Minibinder variants against an RNA-binding S4 domain-containing protein

The target is an RNA-binding S4 domain-containing protein from Bacteroidota: MRIDKYLWCVRYLKTRNQATITCKKGQVKVNDSVVKPSREVYIGDIISLRKNQINYKIKVNDIPPNRVGAKLVDIYRTDLTPKSEFESLELLKFSKDYYRKKGTGRPTKKDRRSLDNYYEEE

The starting design is a minibinder of 63 residues: GQEEEDAAFLERQIDRYLAIVDAIPDEAEGEEEYDRAFRRMLRRLRRRAKSPIIRAFLAEFEQ

Predicted structure:
Amino acid sequence: MRIDKYLWCVRYLKTRNQATITCKKGQVKVNDSVVKPSREVYIGDIISLRKNQINYKIKVNDIPPNRVGAKLVDIYRTDLTPKSEFESLELLKFSKDYYRKKGTGRPTKKDRRSLDNYYEEE
Amino acid sequence: GQEEEDAAFLERQIDRYLAIVDAIPDEAEGEEEYDRAFRRMLRRLRRRAKSPIIRAFLAEFEQ
Repeated sequence: MRIDKYLWCVRYLKTRNQATITCKKGQVKVNDSVVKPSREVYIGDIISLRKNQINYKIKVNDIPPNRVGAKLVDIYRTDLTPKSEFESLELLKFSKDYYRKKGTGRPTKKDRRSLDNYYEEE
Repeated sequence: GQEEEDAAFLERQIDRYLAIVDAIPDEAEGEEEYDRAFRRMLRRLRRRAKSPIIRAFLAEFEQ
């Protein structure tokens, strides 16, 4: 199974296309080497994935036949991501909650400003 | 050069696409928004389809 499909199957990435592009961006490594989206996944592989500023580490336990339900993913993979990676994510969530509660200007549109043209050109 | 310019263009379109996907909440029924964002990226890249780098990238999604 291709690694881009595998990462989608075990629910680290939302779509097949996102998974392929994440690999092409160089954000996926197997055994510390950046890989192409077509790289075959083998049991025992250690996958590193950079997503949303978190460096995930994933051990391949088995190869699923297709995308797996969230309750079943642990059959196929073990998440080895150090807990320290999630510390930065928690700080980001806290900052966003603070702004929403205070009712100060909404920075959400600033985060999407470079994307406005594409949403409107349908 | 032209290859360097095309590579920079490709990188910018990929970064835009990934930023859109990251901004869509997981609980949202964003499957159509994910697909729309992806199709928009491909449309922009096709404007430079004569570029070998961009053509090679596009070929991975023609299957």

The site centers on a target helix carrying Asn17, Gln18, Thr20, Ile21, Lys24 and Lys25, with Lys14 and Thr15 in the preceding loop. All three binder helices reach it. Every structure and outcome here comes from computation, not measurement. Each trial makes one replacement in the template, the best design so far.

What happens with Asp22→Glu, in the binder's first helix? It ranks far higher and becomes the template. Aspartate only grazes the target, whereas Glu22 hydrogen-bonds to target Gln18 and Asn52, rests against Asn52 and makes a backbone hydrogen bond to target Lys14. The extra methylene probably brings the carboxylate within reach, though the binder also shifts.

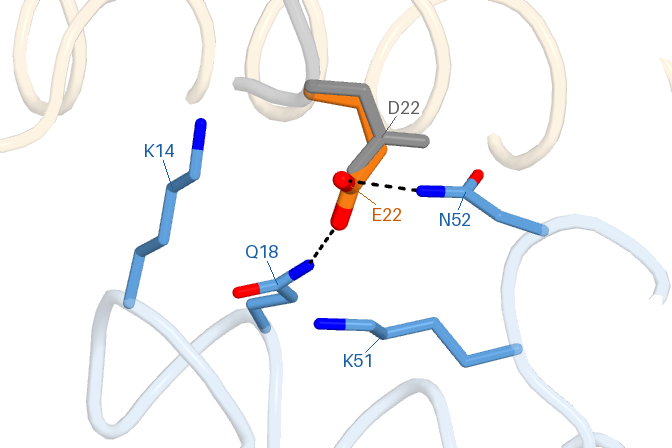
Asp22→Glu, with the old side chain gray, the new one orange, and target Lys14, Gln18, Lys51 and Asn52 blue. In every panel, a dashed line is a polar contact in that particular model; the description keeps to bonds found in a majority of the models.

How does Tyr34→Met fare in the second helix? It is predicted to improve binding and is carried forward. Both side chains lie against target Lys14 and Thr15, and flexible methionine may fit this loop better. Binder Arg16 also gains contacts with target Asp116, including a salt bridge, so the cause may not be local.

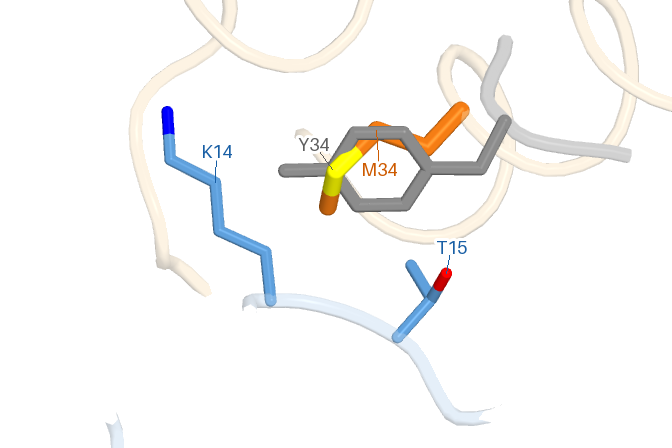
Tyr34→Met beside target Lys14 and Thr15.

What does Ile14→Leu do in the first helix? It ranks about the same, and the template stays. Leucine keeps isoleucine's contact with target Lys25 and adds target Ile21, while binder Arg16 stops packing against target Asp116.

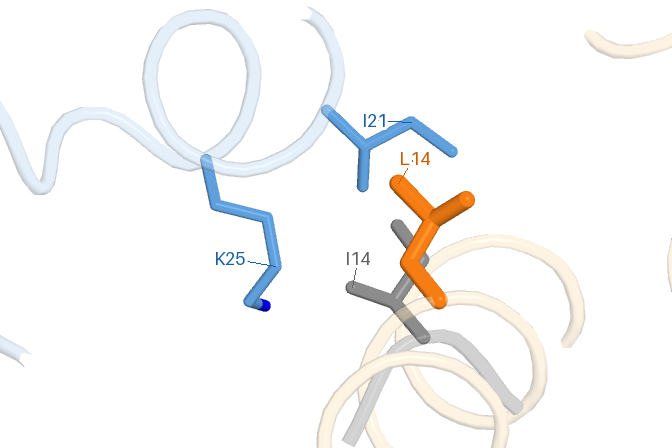
Ile14→Leu with target Ile21 and Lys25.

What follows from Tyr17→Ala, one turn along? The calculation strongly disfavors it. Tyrosine covers target Gln18 and Ile21 and hydrogen-bonds to target Thr15 and the Gln18 backbone. The alanine variant cannot be placed reliably on the target, probably because a methyl group replaces neither the ring's surface nor its hydroxyl.

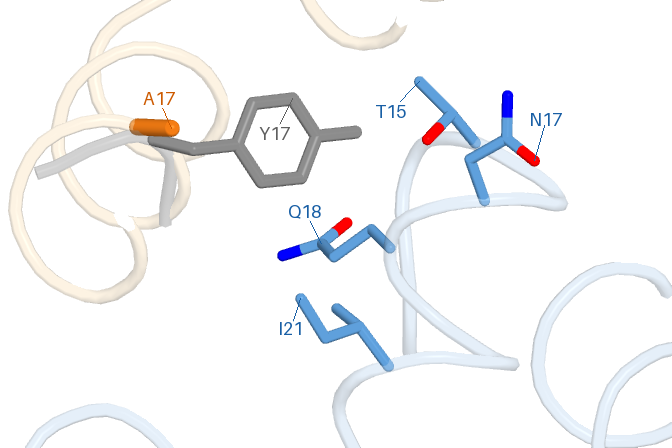
Tyr17→Ala with target Thr15, Asn17, Gln18 and Ile21.

How does Asp15→Arg, also in the first helix, compare? It ranks far lower. Aspartate forms a salt bridge with target Lys25, and with arginine no dependable arrangement of the complex emerges. The likely reason is that attraction gives way to repulsion between two positive charges.

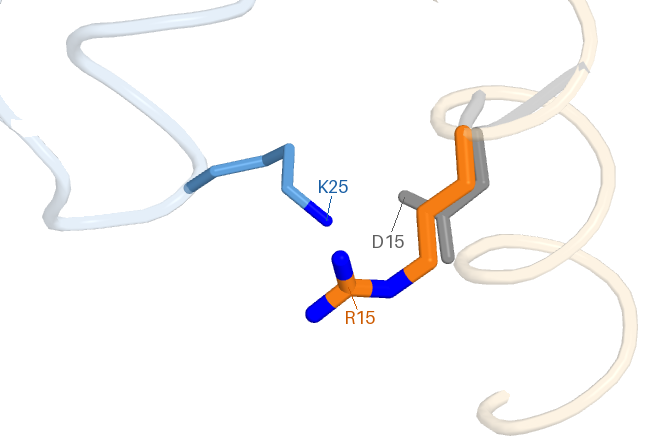
Asp15→Arg laid onto the template's pose, with target Lys25.

What about Asp26→Pro, in the loop after the first helix? It is predicted to destabilize the complex. Aspartate pairs with target Arg11 and Arg67 and leans on target Lys14, while proline holds no lasting contact. Losing an acid beside this basic patch plausibly explains the drop, although binder Arg16 also lets go of target Asp116.

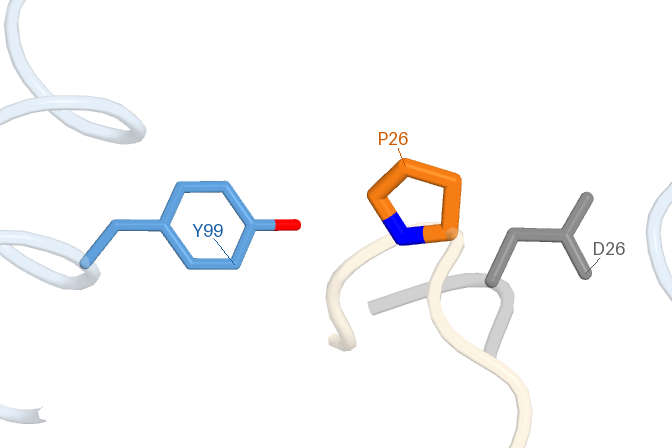
Asp26→Pro, with the old binder laid onto the new pose and target Tyr99 drawn.

Where does Ile14→Met place? It ranks higher and becomes the template. Methionine touches target Ile21 as well as Lys25, but so does leucine, which brings no gain, so the added contact alone is no explanation. An unbranched chain may settle more comfortably here. Nearby, binder Tyr17 trades its hydrogen bond to target Thr15 for packing against target Asn17, and binder Arg16 loses target Glu120.

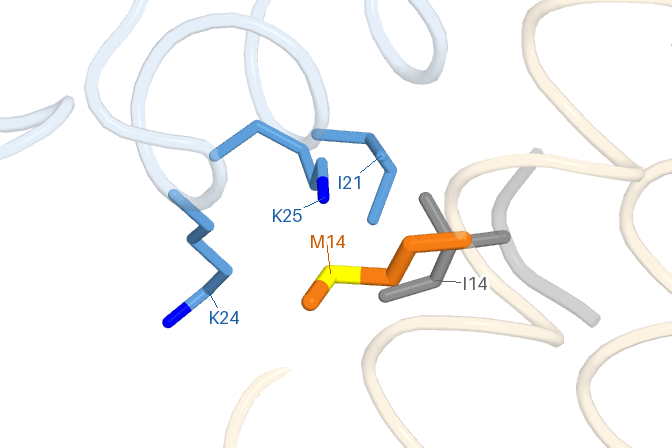
Ile14→Met with target Ile21, Lys24 and Lys25.

What is the effect of Asp15→Lys? It is predicted to impair binding severely. The acid that pairs with target Lys25 is gone, and the binder's position becomes uncertain. Lysine and arginine differ in shape yet fare alike, which points to charge as the cause.

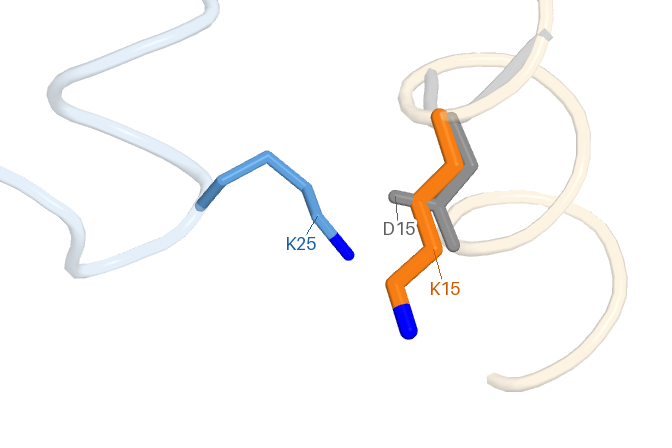
Asp15→Lys laid onto the template's pose, with target Lys25.

How does Arg47→Ala fare in the second helix? The calculation neither favors nor disfavors it, so it is not kept. Arginine only brushes target Glu120 and Glu122, and alanine has no steady partner, so there seems little to lose.

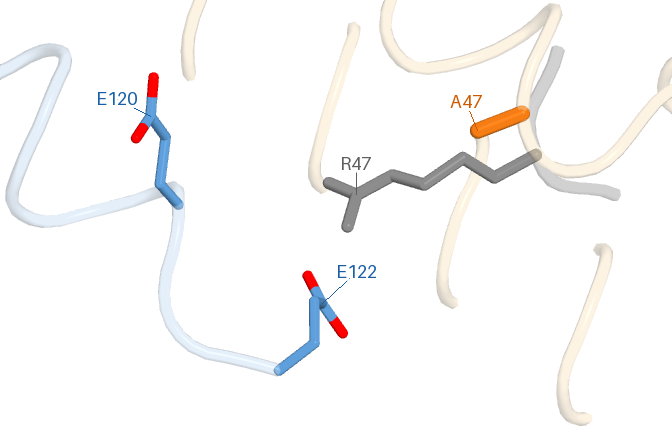
Arg47→Ala near target Glu120 and Glu122.

And Arg47→Phe? Its rank is essentially unchanged, and the template stands. The ring finds no lasting contact in place of arginine's glancing ones. Binder Ile20 slips off target Asp116 at no evident cost.

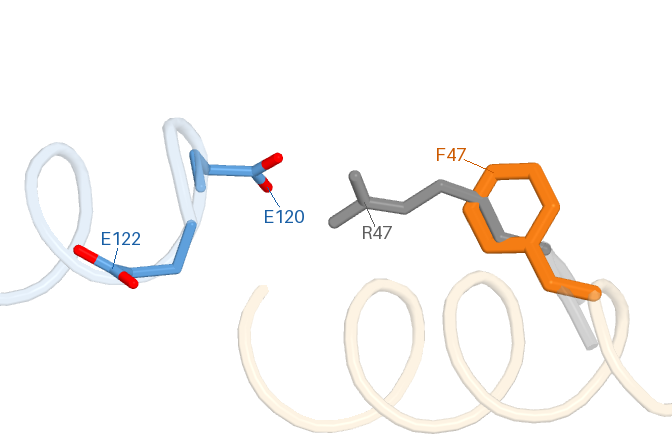
Arg47→Phe near target Glu120 and Glu122.

What comes of Phe38→Tyr, in the same helix? It ranks level with the template and is left behind. Either ring sits against target Asn17 and Ile21, and the added hydroxyl gains no hydrogen bond to the target. Binder Phe57 loses its contact with target Ile21.

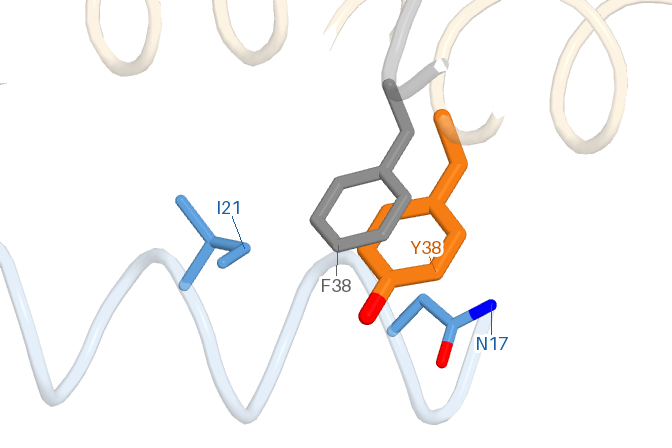
Phe38→Tyr with target Asn17 and Ile21.

What does Tyr17→Lys do? It is predicted to destabilize the complex greatly. Tyrosine spans target Asn17, Gln18 and Ile21 and hydrogen-bonds to the Gln18 backbone, whereas the lysine variant has no trustworthy docked position. Together with alanine's result, this suggests the spot needs a broad ring. A positive charge may also sit badly on this lysine-rich face.

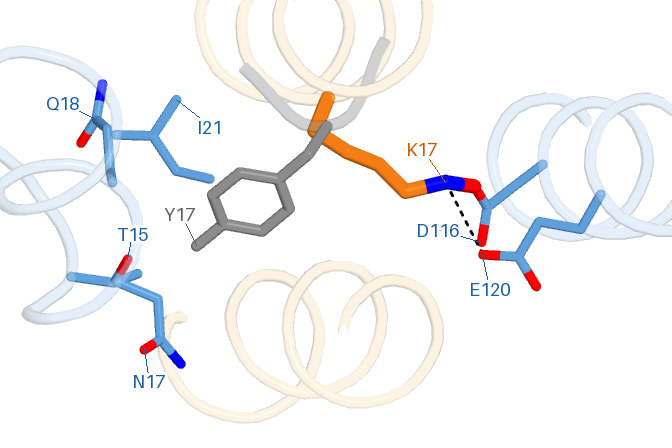
Tyr17→Lys with target residues including Asn17, Gln18 and Ile21.

What about Ala49→Gly, in the loop after the second helix? Predicted binding is about the same, and alanine stays. Neither residue makes sustained contact with the target, which fits the lack of effect.

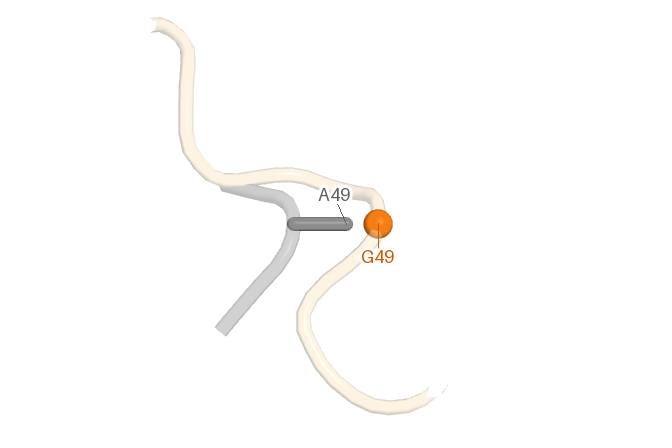
Ala49→Gly, with no target residue close enough to draw.

How does Arg16→Met compare, back in the first helix? It ranks far lower. Arginine lies against target Tyr119 and forms a salt bridge with target Glu122, and uncharged methionine keeps neither. The binder shifts, gaining some packing against target Lys14 and Lys25, but its Ile20 leaves target Asp116 and its Ile24 and Glu33 leave target Arg112. Arginine may therefore help hold the target's C-terminal stretch against the binder.

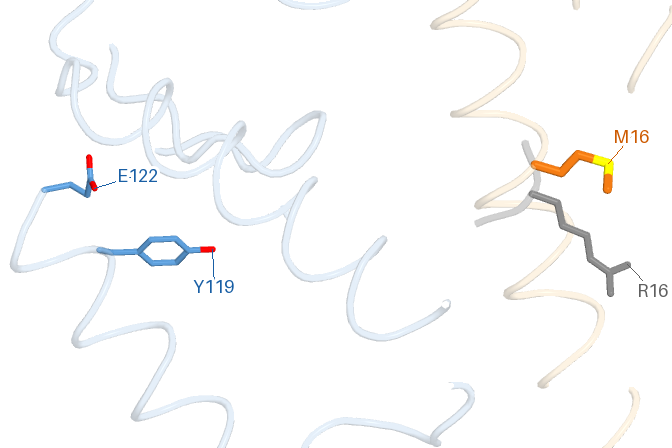
Arg16→Met with target Tyr119 and Glu122.

What happens with Met14→Glu? It is heavily disfavored by the calculation. Methionine nestles against target Ile21 and Lys25, while glutamate leaves the binding geometry unresolved. Despite the nearby lysine, this position appears to need a nonpolar side chain, perhaps because burying a carboxylate beside target Ile21 is costly.

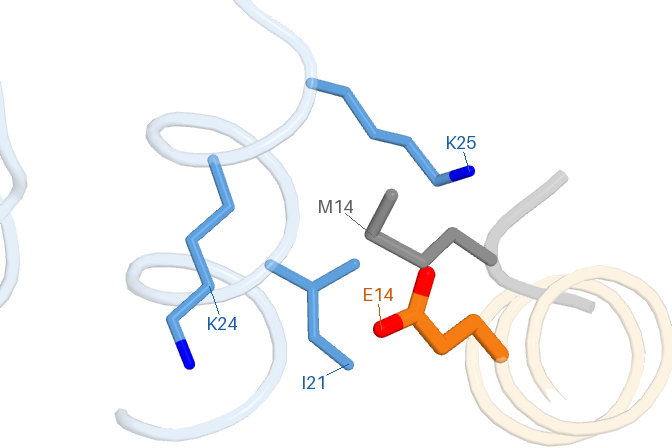
Met14→Glu with target Ile21, Lys24 and Lys25.

Where does Arg47→Pro place? It ranks alongside the template, which is retained. Proline makes no steady contact where arginine skims target Glu120 and Glu122. Although proline often disrupts helices, no penalty shows at this peripheral position.

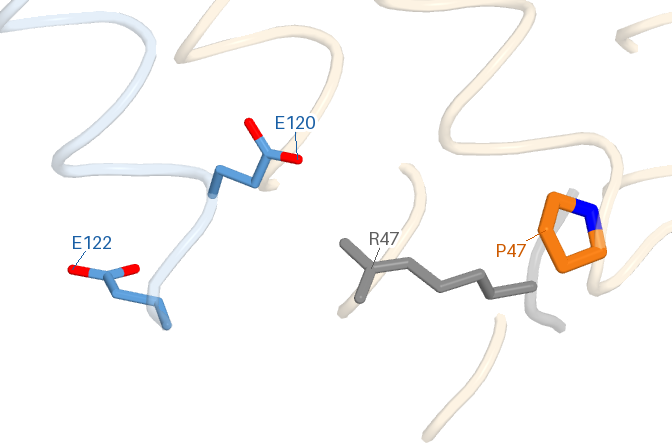
Arg47→Pro near target Glu120 and Glu122.

What is the effect of Tyr17→Trp? It is predicted to impair binding, though less than alanine or lysine. Tryptophan still covers target Asn17, Gln18 and Ile21 but lacks the hydrogen bond to the Gln18 backbone. The binder moves, adding packing against target Lys14 and Lys25 and losing some against target Arg112, Asp116 and Tyr119. A ring seems to do part of the job, with tyrosine's size and hydroxyl fitting better.

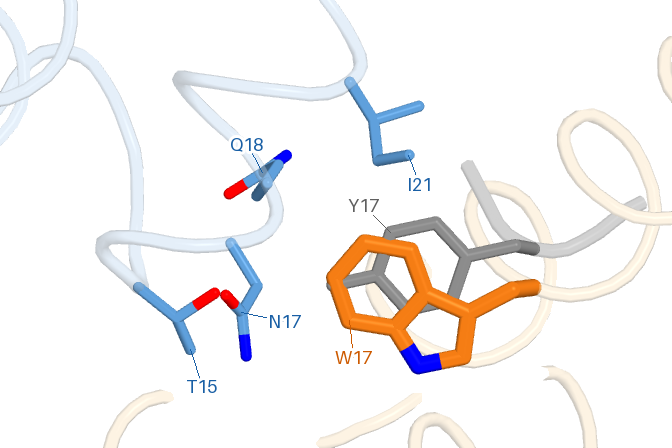
Tyr17→Trp with target Thr15, Asn17, Gln18 and Ile21.

The best design overall carries Ile14→Met/Asp22→Glu/Tyr34→Met, ranks far higher than the start and has a confidently predicted interface: GQEEEDAAFLERQMDRYLAIVEAIPDEAEGEEEMDRAFRRMLRRLRRRAKSPIIRAFLAEFEQ

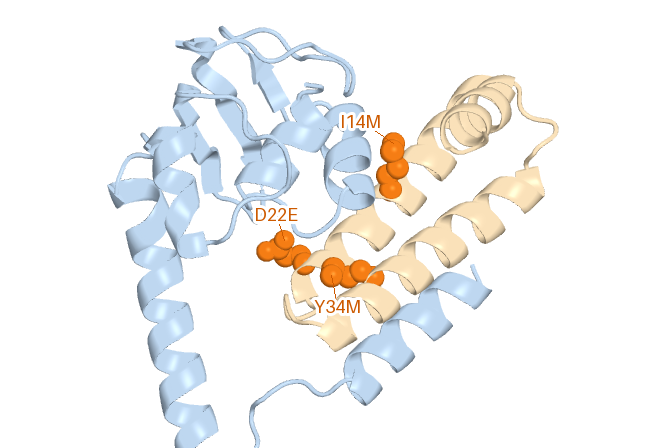
The final complex, with the target pale blue, the binder pale orange and the side chains that differ from the start as orange spheres.

The predictions favor a binder that surrounds target Ile21 with nonpolar side chains, here Met14, Tyr17, Leu18, Phe38, Met41, Phe57 and Phe61. Among the binder residues tried, they prefer tyrosine at 17, for its packing and hydrogen bond, and methionine at 14 and 34. Around this core they favor matched polar partners: binder Asp15 for target Lys25, Glu22 for target Asn52, Asp26 for the basic patch at target Arg67, and Arg16 for the target's acidic C-terminus. Binder positions 47 and 49 tolerate the replacements tried, and 38 accepts phenylalanine or tyrosine. The predictions argue against a positive charge at 15, an acid at 14, methionine at 16, proline at 26, and removing or enlarging the ring at 17.